Interviewer: Which surface of the target does the binder cover?

Designer: The target is an acyl-CoA thioester hydrolase from Actinomycetota. The binder, an antibody Fv, covers a helix near its C-terminus, the loop leading into it, and a neighbouring strand and turn. All structures and binding outcomes here come from computation, not measurement.

Interviewer: The target sequence is: MPAVWSAPVRFVECDQQGVAFNAHYLTWADEAVNAWWVAAGVPYGALAAWGVEYYVKATALDWSSSARYGDTVEVDAELAQLGRTSLTLALTVRVGERVCCTVRTTYVATAGGRPVPWPDEVRELVSAG

The starting binder is: VH: EVQLVQSGAEVKKPGASVKVSCKASGYTFKNFFIYWVRQAPGQGLEWIGEIFAEDGEKNFNEKFKSRATLTVDTSTSTAYLELSSLRSEDTAVYYCARGPSGAYWGQGTLVTVSS VL: DIQMTQSPSSLSASVGDRVTITCKASQNVGYYLAWFQQKPGKAPKGLIRSAGLLYSGVPSRFSGSGSGTDFTLTISSLQPEDFATYYCQQGGSTPVTFGQGTKVEIK

How do we name positions?

Designer: Numbering runs sequentially along each chain, without an antibody scheme. HC and LC mark the binder's heavy and light chains; unmarked residues are the target's. The template is the best design so far.

Interviewer: In the first trial, where does HC D55E/LC G92R stand relative to the template?

Designer: Behind it, by prediction. LC Gly92 in CDR-L3 only grazes the target, whereas arginine lies against Val116 and hydrogen-bonds to the Ala111 backbone. In CDR-H2, HC Glu55 loses the aspartate's faint contact with Gln81. Elsewhere, the salt bridge from HC Arg98 to Asp120 disappears. The new contacts may not cover the losses, and the template stays.

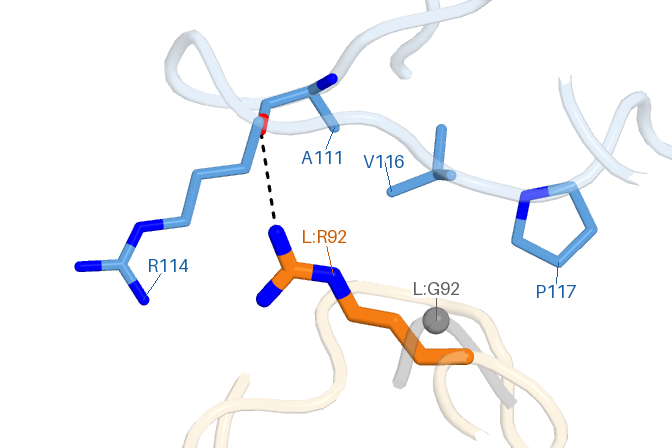
LC G92R near Ala111, Arg114, Val116 and Pro117, with the old side chain gray, the new one orange and target residues blue. Here and below, any dashes link polar atoms that lie close in one sampled model; some don't hold up in repeat predictions, and the text doesn't count them.

Interviewer: Say we introduce LC L53I/T94R. Gain, loss or no real change?

Designer: No real change is predicted, so we keep the template. LC Ile53 in CDR-L2 rests on Trp50 as the similarly hydrophobic leucine does. LC Arg94 puts a positive charge near Arg84, where threonine makes little contact, but any repulsion seems small or offset.

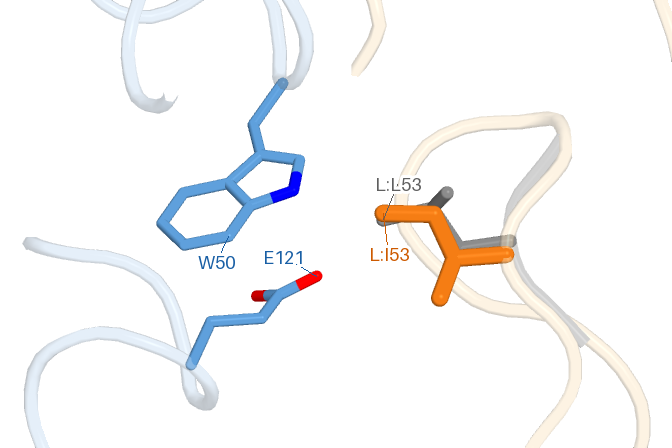
LC L53I with Trp50 and Glu121.

Interviewer: How does HC E54W/LC G92V affect the favourability of binding?

Designer: It goes up in the model, and this becomes the template. HC Glu54 in CDR-H2 has no stable contact, while tryptophan spreads over Leu79, Ala80, Gln81 and Leu82. LC Val92 adds contact with Arg114. A broad ring suits that largely nonpolar stretch of strand, though either swap could contribute.

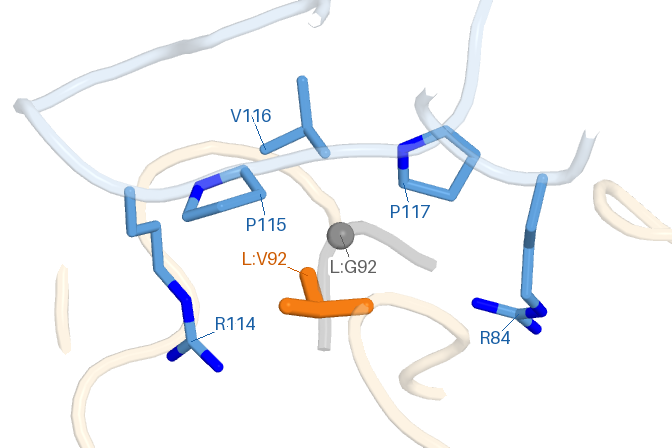
LC G92V with Arg84, Arg114, Pro115, Val116 and Pro117.

Interviewer: Does HC P100H/LC G30Y sacrifice binding strength?

Designer: Yes, a great deal of predicted strength, so neither is kept. HC Pro100 in CDR-H3 sits against Pro117 and Arg123; histidine retains only Pro117. LC Tyr30 reaches Ala111 and bonds to its backbone, where glycine has no steady contact, but HC Arg98 loses its bridge to Asp120. Replacing both a proline and a glycine may disturb the loop shapes.

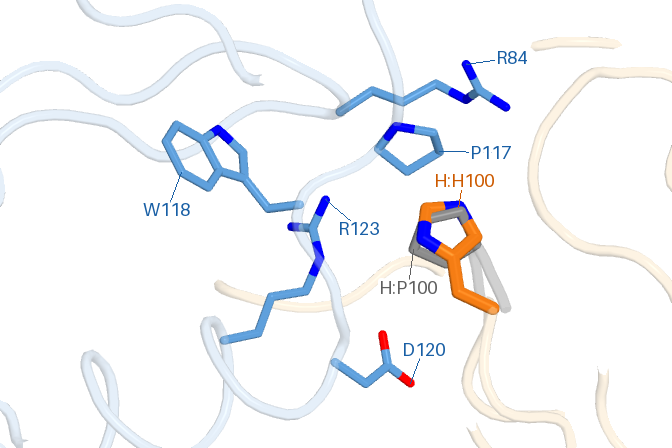
HC P100H with Arg84, Pro117, Trp118, Asp120 and Arg123.

Interviewer: Would HC N31F/P100H outcompete the template?

Designer: No, it is expected to lose, and the template stands. In CDR-H1, HC Phe31 gives up one of asparagine's hydrogen bonds to Arg123 but adds hydrophobic contact with Leu79 and Val126. HC His100 again lets go of Arg123, and the Asp120 salt bridge again breaks. The histidine is a suspect, but it hasn't been tested alone.

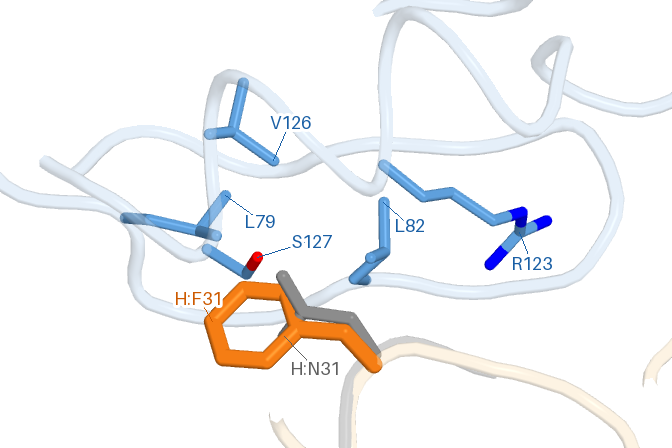
HC N31F with Leu79, Leu82, Arg123, Val126 and Ser127.

Interviewer: Does HC N31P/S101V outperform the template?

Designer: It underperforms in the prediction and is set aside. HC Pro31 keeps the backbone bond to Arg123 but leaves Leu82. In CDR-H3, HC Val101 lacks the hydroxyl with which serine bonds to Asp120. HC Trp54 also slips off Gln81 and Leu82, so both polar and nonpolar losses may matter.

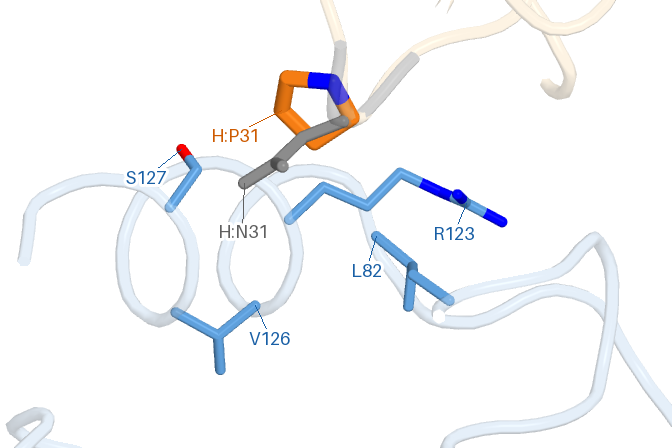
HC N31P with Leu82, Arg123, Val126 and Ser127.

Interviewer: Where does HC N59Y/LC R49P stand?

Designer: Far behind the template in predicted binding, so we drop it. HC Tyr59 leans on Arg84, which asparagine only brushes. LC Arg49, a framework residue, forms a salt bridge with Glu121 that proline cannot make. That loss, perhaps with backbone strain from proline, is the likelier cause.

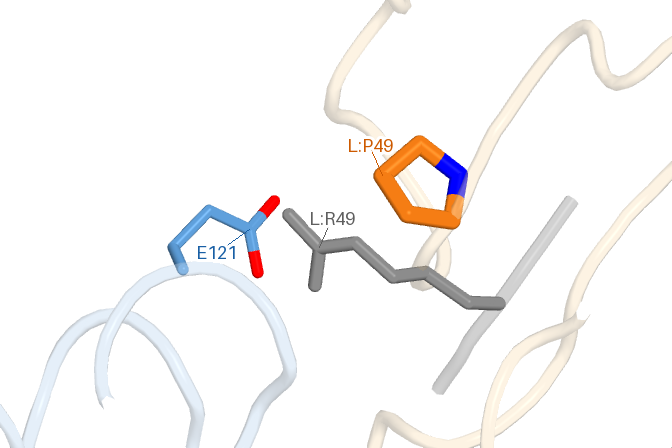
LC R49P with Glu121.

Interviewer: Say we make HC N31F/F33D. Gain, loss or no real change?

Designer: A predicted gain, and both carry forward. HC Phe31 again extends asparagine's reach to Leu79 and Val126. HC Asp33 gives up phenylalanine's contact with Arg84 and finds no steady partner, but HC Phe52 now meets Arg84 and Arg123, and HC Trp54 bonds to the Ala80 backbone. Better packing may explain it. The HC Arg98 bridge to Asp120 is lost here too, so it appears dispensable.

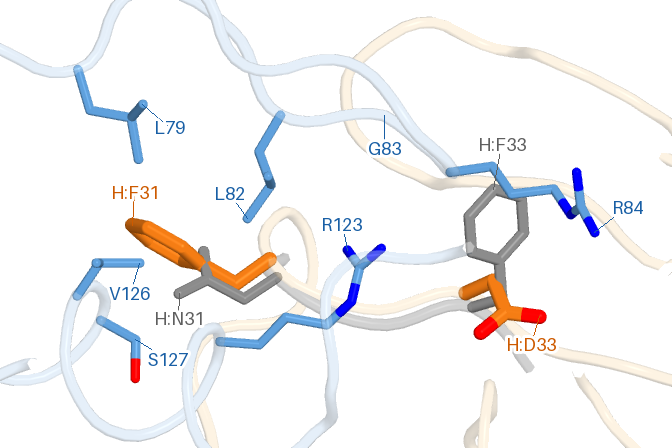
HC N31F/F33D with Leu79, Leu82, Gly83, Arg84, Arg123, Val126 and Ser127.

Interviewer: What does HC W54V/E57V do to the favourability of binding?

Designer: It falls sharply in the model, leaving the template unchanged. HC Val54 touches only Gln81, abandoning Leu79, Ala80, Leu82 and the backbone bond. HC Val57 loses glutamate's marginal contact with Arg84. Valine is probably too small to cover the strand as tryptophan does.

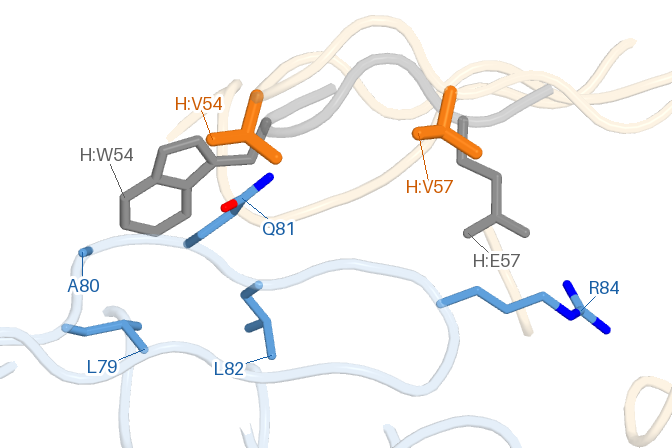
HC W54V/E57V with Leu79, Ala80, Gln81, Leu82 and Arg84.

Interviewer: Is strength sacrificed with HC F32H/E57D?

Designer: Yes, heavily, the prediction says, and neither swap stays. HC His32 in CDR-H1 touches Arg123 and Glu124 as phenylalanine does, though it is more polar. HC Asp57 turns a faint contact with Arg84 into a salt bridge, and HC Asp33 pairs with Arg84 and Arg123. However, HC Trp54 loses Leu79 and its Ala80 bond, and HC Phe52 leaves Arg123. Added charge pairs apparently fail to replace that fit.

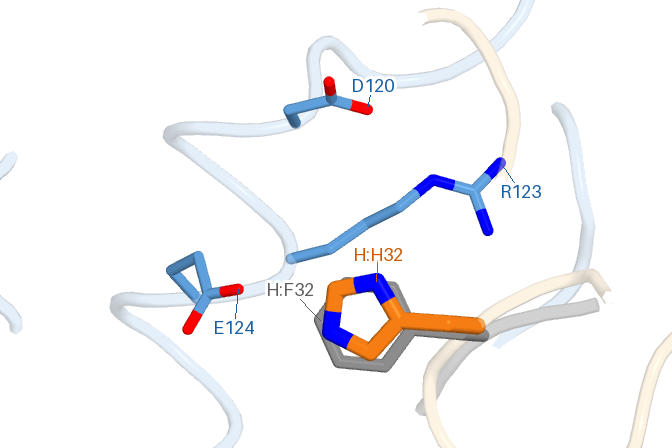
HC F32H with Asp120, Arg123 and Glu124.

Interviewer: Would HC S101R/LC N28S beat the template to the target?

Designer: No, it is predicted to lose by a wide margin, so the template holds. HC Arg101 reaches Pro119 and pairs with Glu121, but forfeits serine's side-chain and backbone bonds to Asp120. In CDR-L1, LC Ser28 preserves asparagine's backbone bond to Arg114. As with valine earlier, this suggests that Asp120 prefers a small hydrogen-bonding partner.

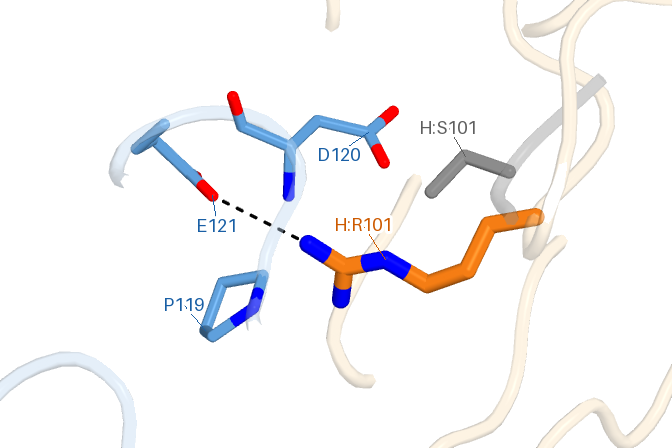
HC S101R with Pro119, Asp120 and Glu121.

Interviewer: Does HC P100H/LC S93E do better than the template?

Designer: Predicted performance is on par, and we keep the template. HC His100 again leaves Arg123, but this time touches Pro119 and bonds to Asp120. LC Glu93 forms a salt bridge with Arg114, where serine merely skims Arg84. These gains may balance the loss, so histidine's effect seems to depend on its context.

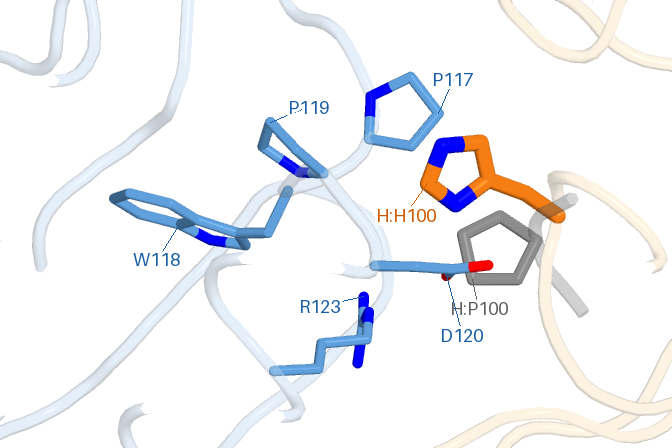
HC P100H with Pro117, Trp118, Pro119, Asp120 and Arg123.

Interviewer: How does LC Y31W/L53N compare with the template?

Designer: It trails in the model and isn't kept. LC Trp31 in CDR-L1 retains tyrosine's contact with Trp50, adding Gly51 and a bond to the Trp50 backbone. LC Asn53 trades leucine's packing against Trp50 for a bond to Glu121. That hydrophobic loss may be costly, as may HC Trp54 parting from Leu79 and losing its Ala80 bond.

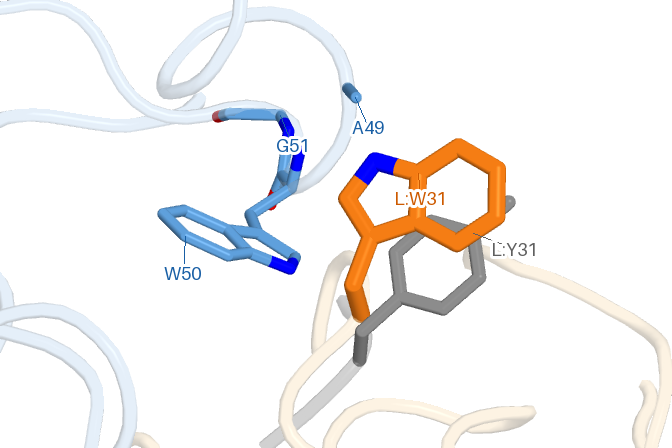
LC Y31W with Ala49, Trp50 and Gly51.

Interviewer: And HC T28M/N59D: gain, loss or no real change?

Designer: A computed loss, so the template remains. HC Met28 settles against Ser127, which threonine hardly reaches, while HC Asp59 loses asparagine's slight contact with Arg84. HC Trp54 comes away from Ala80 and HC Phe52 from Arg123, which may outweigh a gain at the rim.

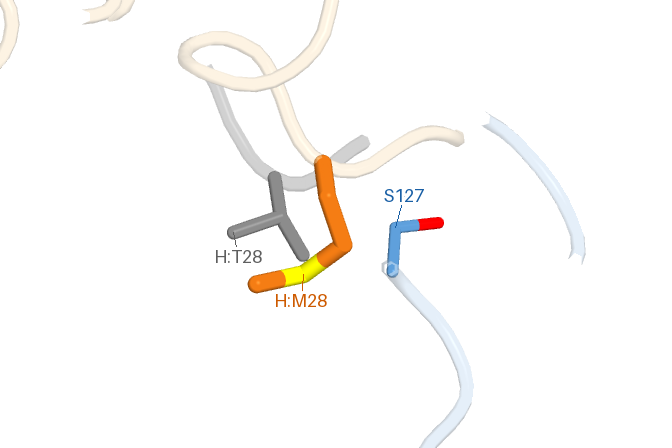
HC T28M with Ser127.

Interviewer: How is the favourability of binding affected by LC Y31N/G91S?

Designer: It is predicted to rise, and both swaps enter the template. LC Asn31 replaces tyrosine's packing on Trp50 with a hydrogen bond to that residue's backbone. LC Ser91, like glycine, only skirts Arg84 and Pro117. The contacts don't clearly explain the gain, since LC Trp31 makes a bond to the same backbone in a variant that falls behind.

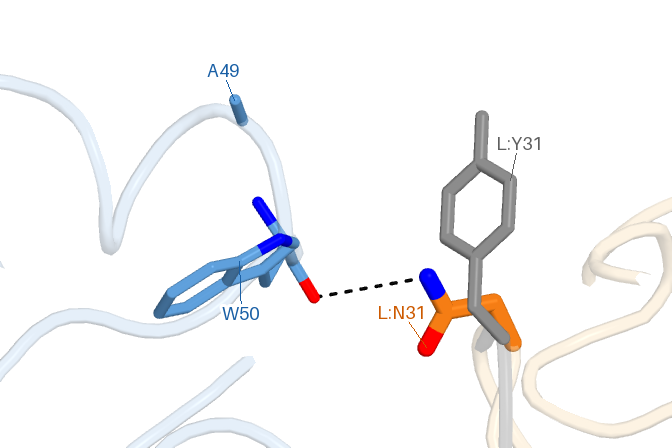
LC Y31N with Ala49 and Trp50.

Interviewer: Which design is best overall?

Designer: That last one, with HC N31F/F33D/E54W and LC Y31N/G91S/G92V. It is predicted to bind far better than the start, and its interface is modelled with confidence.

Its sequence is: VH: EVQLVQSGAEVKKPGASVKVSCKASGYTFKFFDIYWVRQAPGQGLEWIGEIFAWDGEKNFNEKFKSRATLTVDTSTSTAYLELSSLRSEDTAVYYCARGPSGAYWGQGTLVTVSS VL: DIQMTQSPSSLSASVGDRVTITCKASQNVGNYLAWFQQKPGKAPKGLIRSAGLLYSGVPSRFSGSGSGTDFTLTISSLQPEDFATYYCQQSVSTPVTFGQGTKVEIK

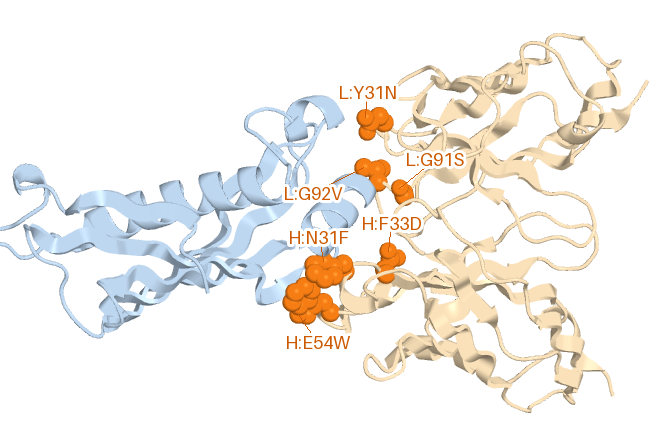
The whole final complex, with the target pale blue, the binder pale orange and side chains that differ from the start as orange spheres.

Interviewer: So what does this target want from a binder?

Designer: The predictions favour aromatic cover for the strand and helix: HC Trp54 across Leu79 to Leu82, HC Phe31 against Leu79 and Val126, and HC Phe32 and Phe52 against Arg123. On the loop, they favour LC Tyr32 and a compact hydrophobic LC Val92 around Arg114, Val116 and Pro117, with HC Pro100 alongside.

The polar partners they retain are HC Ser101 for Asp120, LC Arg49 for Glu121, HC Arg98 for Glu124, HC Glu50 for Arg84 and LC Asn31 for the Trp50 backbone. Because the swaps come in pairs, individual credit remains an inference. The predictions argue against shrinking HC Trp54, enlarging HC Ser101, putting proline at LC position 49, or accepting extra salt bridges at the expense of aromatic packing.